# Notebook: a helical minibinder against an mRNA interferase

## Target and site

The target is an mRNA interferase from Caulobacter sp. BK020, possibly shown here as a single domain. Enzymes of this type are toxins that cut messenger RNA. All structures and outcomes below are computational predictions; nothing here comes from an assay.

Target sequence: MVTGGDVARGEVWLANFDPTIGREIQKTRPCVIVSPNELNTTVRTLLVVPMTTKGWVTSFRVPVVFNGKDGLLVPDQMRSIDRRRLRKKLGALAADELETLLGVVRTIFET

The site mixes three characters. Trp56, Phe60, Ile108 and Phe109 offer greasy and aromatic surface, as do Leu39, Leu47 and Met78. Arg61, Arg79 and Arg106 bring positive charge, while Glu38, Asp76 and Glu110 bring negative charge. Pro36, Thr45 and Ser80 lie among them.

The binder is a 71-residue minibinder, and its helices 1 and 3 supply the contacts. Each mutant is compared with the parent sequence, meaning the best design so far.

Starting binder: SEEEEEEEEEEEIYGKRWLRKRRKLGRIARRFKRTDNKEEVLKELIEFLNQVSPEIAKELIEMFPILIHML

Structure prediction before any mutation:
């Protein structure tokens, strides 16, 4: 059984996402865990920010280079997901990238 | 391709629709942390949840305790 102890804030995971609207096709996408570790060990639900190779670059999205490829973190598309939807750990963000992302995430909830 | 463009548009629409709801939830969470009157804020949360579809409400309910720890 996979526990919350195997999941940490800042890690990048491949995950299955529920269809967004009206039962569209379920998607498997990379995403960053942004929920606090205190909860990641005890609660089934995680907050994640998807990563994409396409989409509009805006001031509230974070360009990154991950595993040698350009990507874009899209906090405005943040989801809550059950940890059982995680499929494969791909790595983790650098500390500065994570701090930038978390700052943007907090801003989304204020504005 | 047309399919990829359609998927991108659907994700952007989803993001915009949920963004406003997430912002409101965040304001409620921040007040919950600051207030001496937790019951009043929880009543506000319940009223908000009654204004959205059950699917959206479920996600917001799951998100709320996480936001309290994050914000």
């Amino acid at each position: 059984m996979v526990t919350g102890g195997d999941v940490a804030r800042g890690e990048v995971w491949l995950a299955n996402f529920d269809p967004t609207i009206g039962r569209e096709i379920q998607k498997t996408r990379p995403c960053v865990i942004v929920s606090p570790n205190e909860l990641n060990t005890t609660v089934r639900t995680l907050l994640v920010v998807p990563m994409t190779t396409k989409g509009w670059v805006t001031s509230f999205r974070v360009p990154v280079v991950f595993n040698g490829k350009d990507g874009l973190l899209v906090p405005d598309q943040m989801r809550s997901i059950d940890r059982r939807r995680l499929r494969k750990k791909l790595g983790a963000l650098a500390a500065d990238e994570l701090e930038t992302l978390l700052g943007v995430v907090r801003t989304i909830f204020e504005t | 391709s047309e399919e990829e463009e359609e998927e991108e548009e659907e994700e952007e629409i989803y993001g915009k629709r949920w963004l406003r709801k997430r912002r409101k939830l965040g304001r409620i969470a921040r007040r919950f942390k600051r207030t001496d009157n937790k019951e009043e804020v929880l009543k506000e949360l319940i009223e908000f949840l009654n204004q959205v579809s059950p699917e959206i409400a479920k996600e917001l309910i799951e998100m709320f305790p996480i936001l309290i720890h994050m914000l």

## E11A/R22F

Both mutations fall on helix 1. Glu11 forms a salt bridge with target Arg29, and Arg22 hydrogen-bonds to the backbone of target Asp76 and Met78.

Assessed E11A/R22F; the binder is predicted to outperform the parent sequence. Both mutations are carried forward. Ala11 now only grazes target Gln77, while Phe22 lies against Met78, Ile108 and Phe109. A likely reason is that an aromatic ring suits this nonpolar patch better than a charged side chain, though the two mutations are not separated.

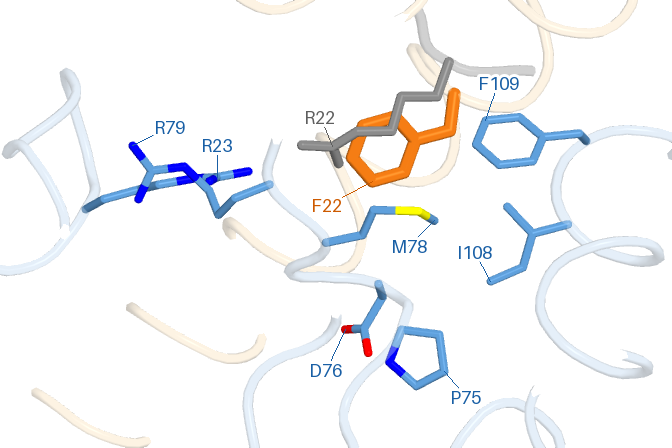
Close-up of R22F, with the old side chain in gray, the new one in orange and target residues, including Met78, Ile108 and Phe109, in blue. Only one of the repeated predictions is pictured each time, with dashes for its possible hydrogen bonds; the discussion ignores those that don't recur across predictions.

## A11P/L71A

Ala11, on helix 1, has only a faint contact with target Gln77. Leu71, at the binder's C-terminal end, rests on target Phe109.

Variant A11P/L71A, scored against the target: a predicted loss in affinity. The parent sequence stays as it was. Pro11 has no lasting contact, Ala71 still meets Phe109, and the whole pose shifts, with Phe22 losing its hold on Phe109. Proline fits poorly inside a helix, which may contribute, but the smaller residue at 71 could matter too.

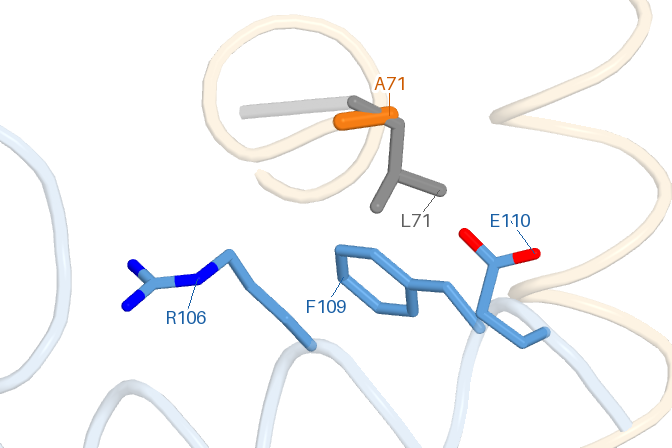
Close-up of L71A beside target residues Arg106, Phe109 and Glu110.

## L67V/H69Y

Both positions are on helix 3. Leu67 sits on target Phe109, and His69 touches target Pro36 and Leu39.

If L67V/H69Y is introduced into the binder, binding to the target is predicted to improve. The parent sequence now includes both mutations. Val67 keeps the Phe109 contact with a smaller side chain, and Tyr69 covers Pro36 and Leu39 while also reaching Glu38. The larger aromatic ring at 69 probably helps, but the pair was tested only together.

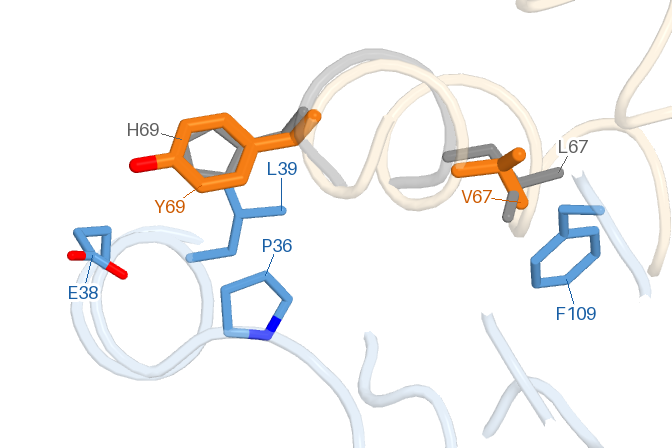
Close-up of H69Y and L67V with target residues Pro36, Glu38, Leu39 and Phe109.

## R23M/E59N

Arg23, on helix 1, lies against target Ile108 and Thr111. Glu59, on helix 3, forms a salt bridge with target Arg79.

Following R23M/E59N, this binder is expected to bind the target about as tightly as the parent sequence, which is kept. Met23 holds the same two neighbors. Asn59 gives up the salt bridge but hydrogen-bonds to Ser80, both side chain and backbone. That new polar contact may offset the lost charge pairing.

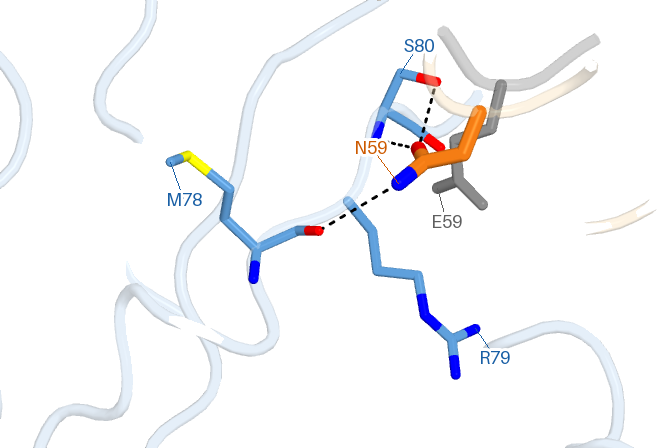
Close-up of E59N with target residues Met78, Arg79 and Ser80.

## R30L/I66W

Arg30, on helix 1, hydrogen-bonds to the backbone of target Phe109 and Glu110. Ile66, on helix 3, nestles among target Ser35, Leu39, Thr45 and Leu47.

Assessed R30L/I66W; the binder is predicted to underperform the parent sequence by a wide margin, and neither mutation is kept. The model no longer places the binder reliably, so no new contacts can be read. Leucine cannot make arginine's side-chain hydrogen bonds, and tryptophan is far bulkier than isoleucine; either change could be responsible.

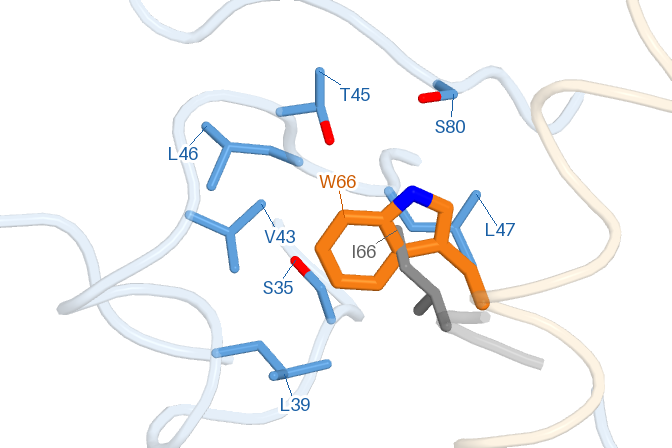
Close-up of I66W with target residues including Ser35, Leu39, Thr45 and Leu47.

## R23M/E39K/E59N

This mutant adds E39K to a pair already seen. Glu39 is on helix 2 and has no lasting contact with the target. Arg23 again touches target Ile108 and Thr111, and Glu59 pairs with target Arg79.

Variant R23M/E39K/E59N, scored against the target: no predicted change in affinity to speak of. The parent sequence stands. Lys39 remains clear of the target, Met23 keeps its neighbors, and Asn59 again hydrogen-bonds to Ser80. Reversing a charge at 39 probably matters little because the residue sits away from the interface.

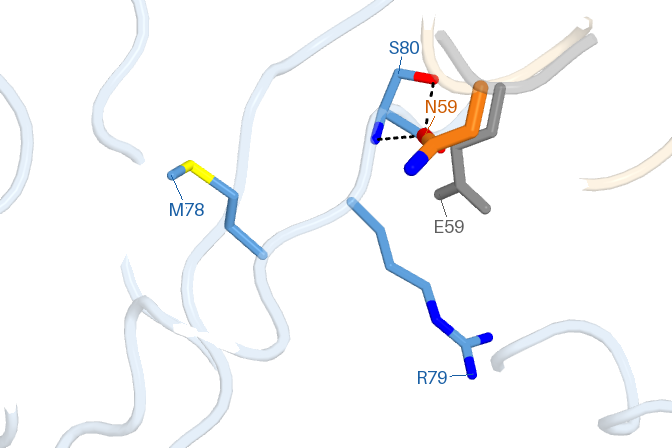
Close-up of E59N, from the mutant that also carries E39K, with target residues Met78, Arg79 and Ser80.

## E12R/G15S/W18N

Three helix 1 residues change where contact is light. Glu12 skims target Trp56, Thr58, Phe60 and Arg61, while Gly15 and Trp18 each come near target Asp76.

If E12R/G15S/W18N is introduced into the binder, binding to the target is predicted to improve. All three mutations join the parent sequence. Arg12 settles on Trp56. Ser15 touches Trp56 and hydrogen-bonds to Asp76, and the side chain of Asn18 hydrogen-bonds to the Asp76 backbone. Small polar side chains plausibly suit the surroundings of this acidic residue, but the mutations' separate shares are unknown.

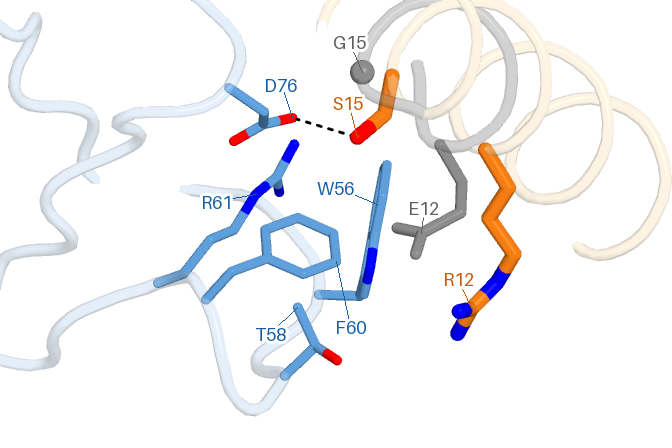
Close-up of G15S and E12R with target residues Trp56, Thr58, Phe60, Arg61 and Asp76.

## E5G/R23M/E59N

Glu5, near the start of helix 1, has no lasting target contact. In the updated parent sequence, Arg23 touches target Thr111, and Glu59 pairs with target Arg79 while hydrogen-bonding to the Ser80 backbone.

Following E5G/R23M/E59N, this binder is expected to bind the target about as tightly as the parent sequence, and nothing is carried forward. Gly5 stays out of contact. Met23 reaches Ile108 as well as Thr111, and Asn59 hydrogen-bonds to the backbone of Met78 and Ser80. The remaining polar contacts at 59 may compensate for the missing charge.

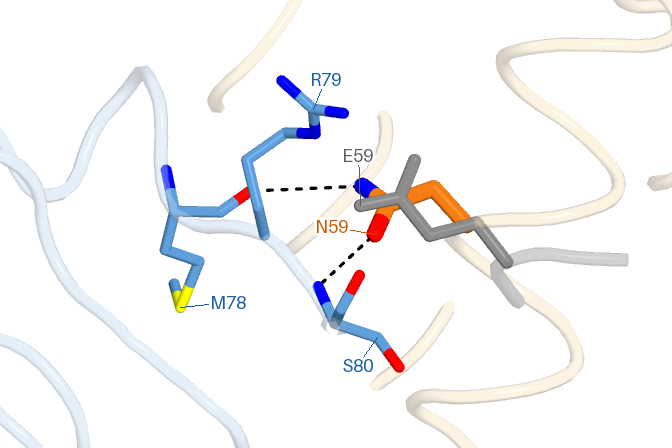
Close-up of E59N, from the mutant that also carries E5G, with target residues Met78, Arg79 and Ser80.

## E59N/E62S

Both residues are on helix 3. Glu59 bridges to target Arg79 and hydrogen-bonds to the Ser80 backbone. Glu62 lies on target Thr45 and hydrogen-bonds to Ser80.

Assessed E59N/E62S; the binder is predicted to perform much like the parent sequence, which remains in place. Asn59 still touches Arg79 and keeps its hydrogen bond to the Ser80 backbone, whereas Ser62 has only a glancing contact with Ser80. The model seems not to depend heavily on negative charge at these two positions.

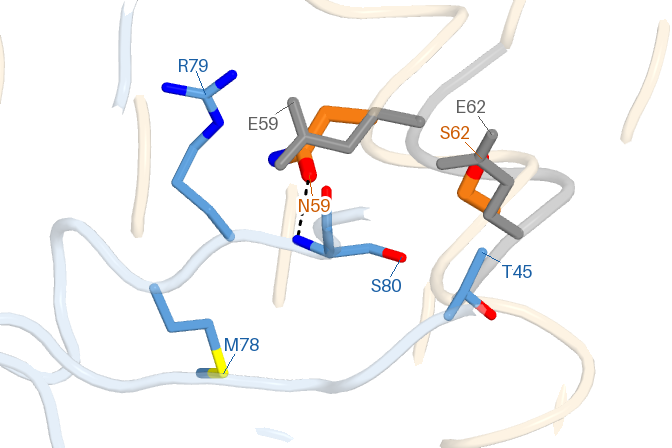
Close-up of E59N and E62S with target residues Thr45, Met78, Arg79 and Ser80.

## R23M/K43R/E62S

Arg23 touches target Thr111, Lys43 on helix 2 is out of reach of the target, and Glu62 contacts target Thr45 and Ser80.

Variant R23M/K43R/E62S, scored against the target: affinity is predicted to stay about level. The parent sequence is retained. Met23 adds Ile108 to its Thr111 contact, Arg43 remains out of reach, and Ser62 keeps the hydrogen bond to Ser80 without touching Thr45. Methionine's nonpolar side chain is a reasonable match for Ile108, which may be why the lost charge costs little.

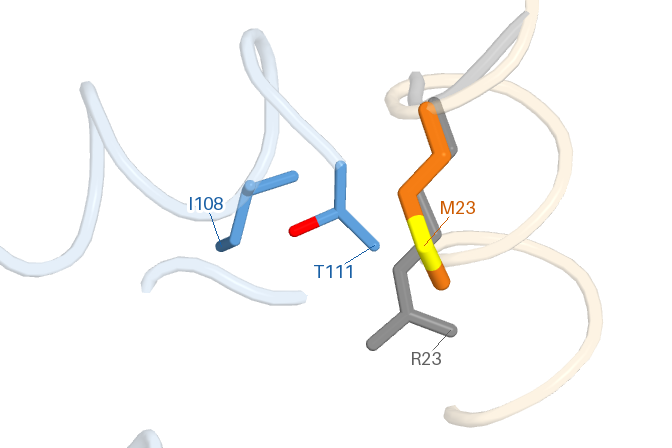
Close-up of R23M with target residues Ile108 and Thr111.

## F22Y/E59I/E62I

Phe22 rests on target Asp76, Met78, Ile108 and Phe109. Glu59 and Glu62 make their polar contacts with target Arg79 and Ser80, and Glu62 also touches Thr45.

If F22Y/E59I/E62I is introduced into the binder, binding to the target is predicted to weaken severely. The parent sequence does not change. Tyr22 gains a hydrogen bond to the Met78 backbone but loses Phe109. Ile59 keeps only Arg79, while Ile62 touches Thr45 and Ser80. Isoleucine cannot replace glutamate's polar contacts, a possible factor, though the contacts alone do not explain so large a drop.

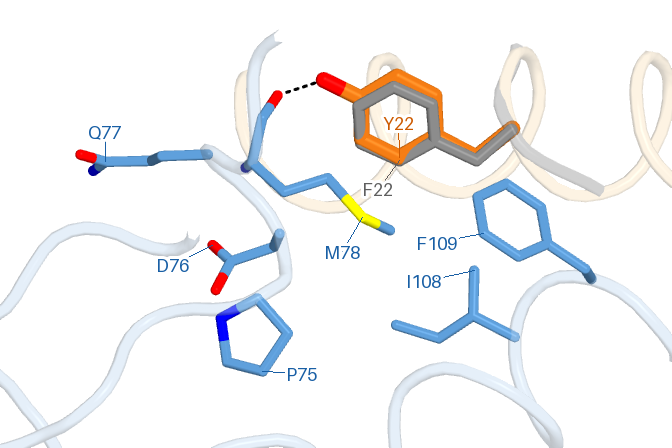
Close-up of F22Y with target residues including Asp76, Met78, Ile108 and Phe109.

## R23M/R30K/E59W

Arg23 meets target Thr111. Arg30 hydrogen-bonds to the backbone of target Phe109 and Glu110, and Glu59 holds target Arg79 and Ser80.

Following R23M/R30K/E59W, this binder is expected to bind the target less tightly, so the parent sequence is kept. Met23 touches both Ile108 and Thr111. Lys30 retains the Glu110 contacts but loses the hydrogen bond at Phe109. Trp59 lies on Arg79 and no longer meets Ser80. The bulk of tryptophan is one candidate cause; the lysine is another.

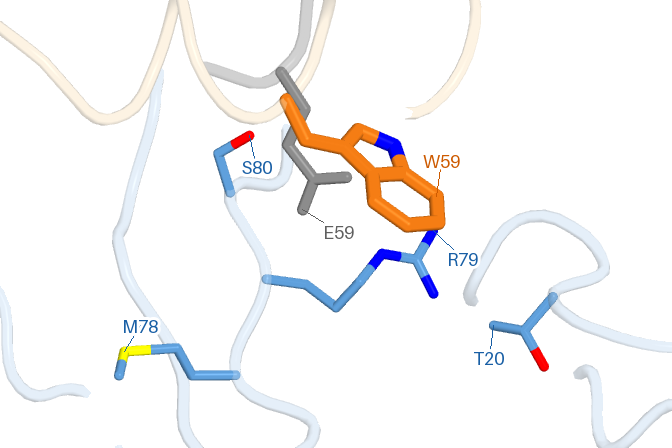
Close-up of E59W with target residues Thr20, Met78, Arg79 and Ser80.

## E8V/F22L/E62R

Glu8 just reaches target Trp56. Phe22 covers target Asp76, Met78, Ile108 and Phe109, and Glu62 contacts target Thr45 and Ser80.

Assessed E8V/F22L/E62R; the binder is predicted to perform about like the parent sequence, and no mutation is adopted. Val8 has the same slight contact with Trp56. Leu22 still covers Met78, Ile108 and Phe109, and Arg62 keeps Thr45 but not the hydrogen bond to Ser80. Leucine is also nonpolar, which probably lets it stand in for phenylalanine here.

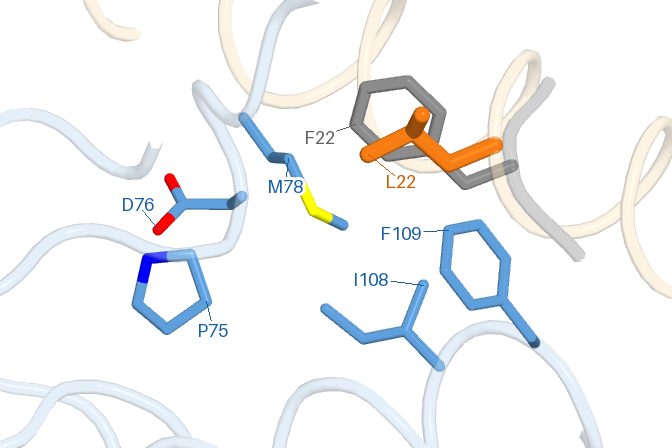
Close-up of F22L with target residues including Asp76, Met78, Ile108 and Phe109.

## K16E/I28L

Lys16 and Ile28 both belong to helix 1, and neither has a lasting contact with the target.

Variant K16E/I28L, scored against the target: essentially no predicted change in affinity. The parent sequence carries on unaltered. Glu16 and Leu28 also stay out of contact. Even a charge reversal at 16 appears to count for little, presumably because no target residue is close.

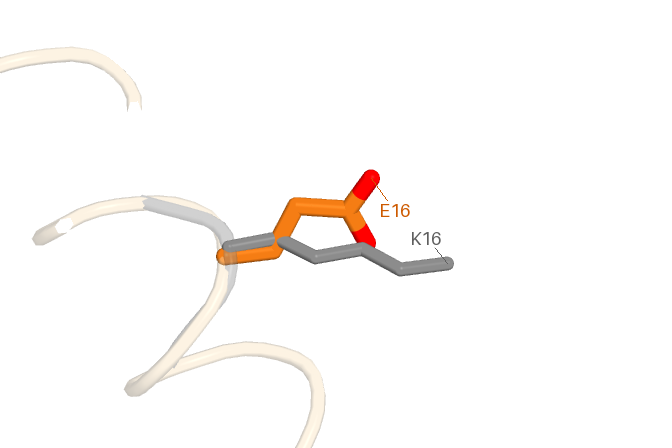
Close-up of K16E, where no target residue is close enough to be drawn.

## R31K/E62S

Arg31, on helix 1, makes no lasting target contact. Glu62 touches target Thr45 and hydrogen-bonds to target Ser80.

If R31K/E62S is introduced into the binder, binding to the target is predicted to stay about the same. The parent sequence is unchanged. Lys31 remains out of contact and has the same charge as arginine. Ser62 keeps the hydrogen bond to Ser80 but loses Thr45. Retaining that polar contact may be enough at 62.

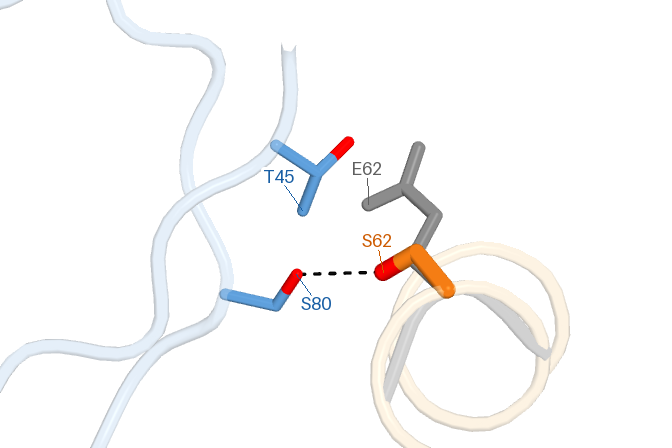
Close-up of E62S with target residues Thr45 and Ser80.

## E59D/M63W

These mutations sit one helical turn apart on helix 3. Glu59 bonds with target Arg79 and Ser80, and Met63 lies among target Leu47, Met78, Arg79 and Ser80.

Following E59D/M63W, this binder is expected to bind the target far less tightly, and the parent sequence is kept. Asp59 has only a marginal contact with Ser80 and loses Arg79. Trp63 holds all the old neighbors and gains Phe109 plus a hydrogen bond to Ser80. Aspartate's shorter side chain may cost the Arg79 pairing, but the added tryptophan contacts leave the size of the loss unexplained.

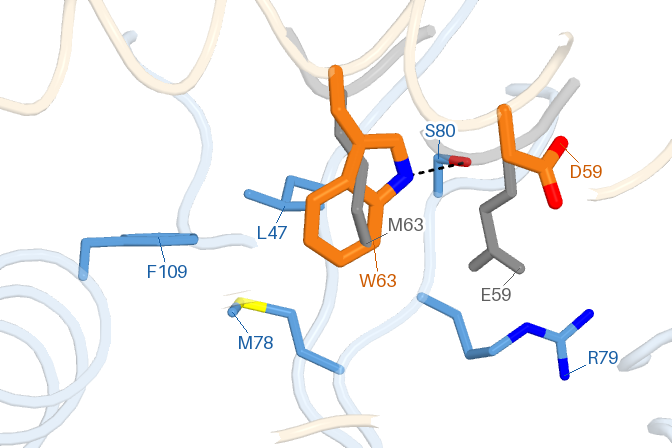
Close-up of M63W and E59D with target residues Leu47, Met78, Arg79, Ser80 and Phe109.

## L19V/G26I

Leu19 lies against target Phe60, Asp76 and Ile108. Gly26, further along helix 1, passes close to target Phe109.

Assessed L19V/G26I; the binder is predicted to fall far short of the parent sequence, which stays in force. The binder's placement becomes unreliable, leaving no new contacts to interpret. Isoleucine adds bulk where glycine had none, and valine is smaller than leucine. Either could disturb the fit, and this mutant cannot tell them apart.

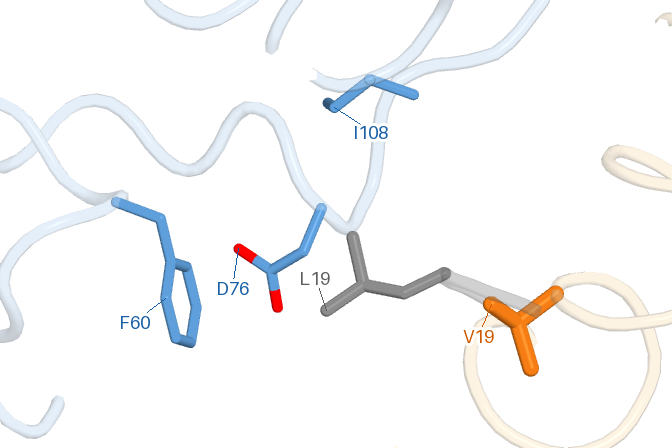
Close-up of L19V with target residues Phe60, Asp76 and Ile108.

## R30Q/E59M

Arg30 hydrogen-bonds to the backbone of target Phe109 and Glu110. Glu59 forms the salt bridge with target Arg79 and hydrogen-bonds to the Ser80 backbone.

Variant R30Q/E59M, scored against the target: predicted affinity is about the same. The parent sequence remains. Gln30 keeps the hydrogen bond to the Phe109 backbone but loses Glu110, and Met59 touches target Ile21 and Arg79. Glutamine can still hydrogen-bond without a charge, which may be why the change at 30 is tolerated.

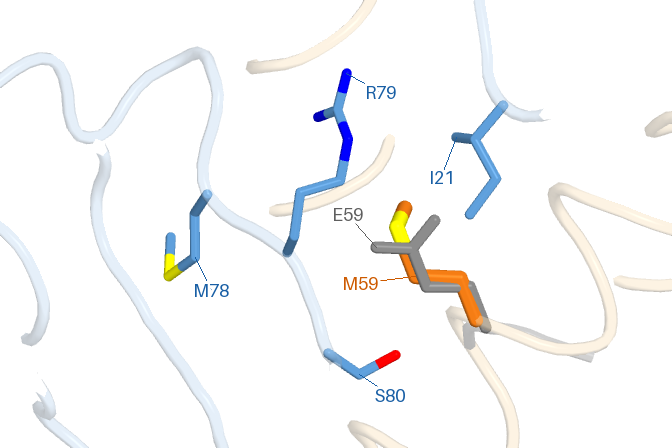
Close-up of E59M with target residues Ile21, Met78, Arg79 and Ser80.

## V67W/Y69K

Val67 sits on target Phe109, and Tyr69 covers target Pro36, Glu38 and Leu39.

If V67W/Y69K is introduced into the binder, binding to the target is predicted to weaken greatly. Neither mutation is adopted. Trp67 spreads over Val105, Arg106 and Phe109. Lys69 forms a salt bridge with Glu38 but leaves Pro36, and elsewhere Glu59 loses its packing against Arg79 and Ser80. Tryptophan's bulk may disturb the neighboring contacts, though the loss of the aromatic ring at 69 is an equally open explanation.

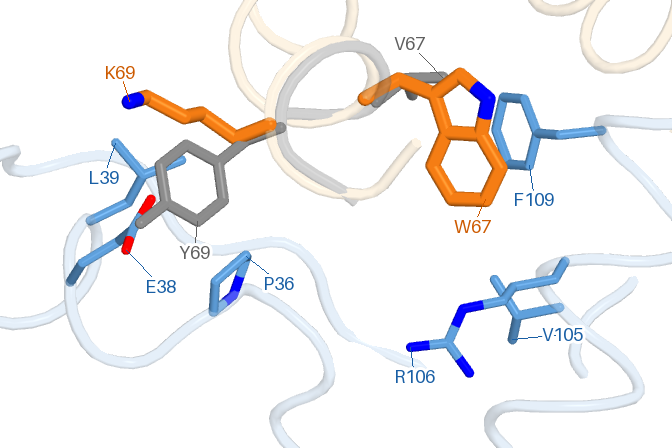
Close-up of Y69K and V67W with target residues including Pro36, Glu38, Leu39 and Phe109.

## The final sequence

The best design overall is the parent sequence that includes E11A/R22F, L67V/H69Y and E12R/G15S/W18N. It is predicted to bind far better than the starting binder, and its modelled interface is confident. Whether it binds in reality is unknown.

Final binder: SEEEEEEEEEARIYSKRNLRKFRKLGRIARRFKRTDNKEEVLKELIEFLNQVSPEIAKELIEMFPIVIYML

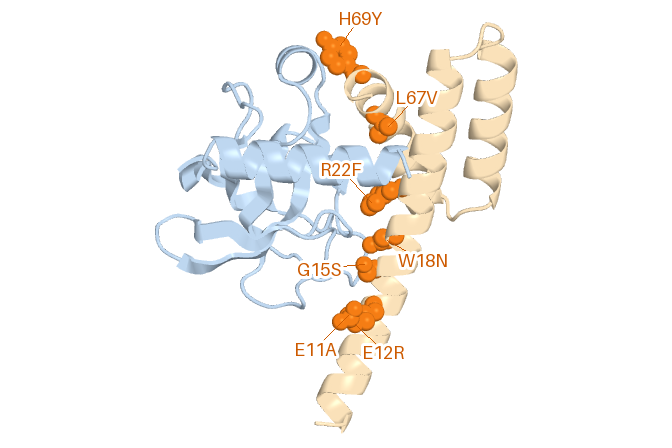
The whole final complex, with the target in pale blue, the binder in pale orange and the side chains that differ from the start as orange spheres.

## What this target wants from a binder

The predictions favor a nonpolar side chain at binder position 22, facing target Met78, Ile108 and Phe109. Phenylalanine arrives in an improved mutant, and leucine appears in one that holds level. Tyrosine appears only in a much weaker mutant, alongside two other mutations, so its own effect is uncertain.

Along the rest of helix 1, the favored set is Arg12 on target Trp56, with Ser15 and Asn18 hydrogen-bonding at Asp76. These three were tested only as a group. Leu19 is best left alone, since its one replacement came in a mutant that lost its reliable pose. Gly26 deserves the same caution. At position 30, a side chain able to hydrogen-bond to the target backbone looks sensible: glutamine is tolerated, while leucine and lysine appear in weaker mutants, each with other mutations.

On helix 3, the predictions favor a modest nonpolar residue at 67, against Phe109, and tyrosine at 69, over Pro36, Glu38 and Leu39. Ile66 and Met63 fill nonpolar parts of the site. Tryptophan at 63, 66 or 67 always accompanies a large predicted loss, although never as the only mutation. More contacts do not guarantee a better prediction.

Some contact positions are forgiving. Methionine at 23, asparagine at 59 and serine at 62 all appear in mutants that hold level, so the salt bridge from Glu59 to target Arg79 seems useful but not essential. Methionine is also tolerated at 59, yet isoleucine, tryptophan and aspartate there occur in weaker mutants. Positions 5, 16, 28, 31, 39 and 43 lie away from the target, and the changes tried there make little visible difference.

The things to avoid, as far as these predictions show, are proline within helix 1, extra bulk in the close-fitting parts of helix 3, and the loss of several established contacts at once.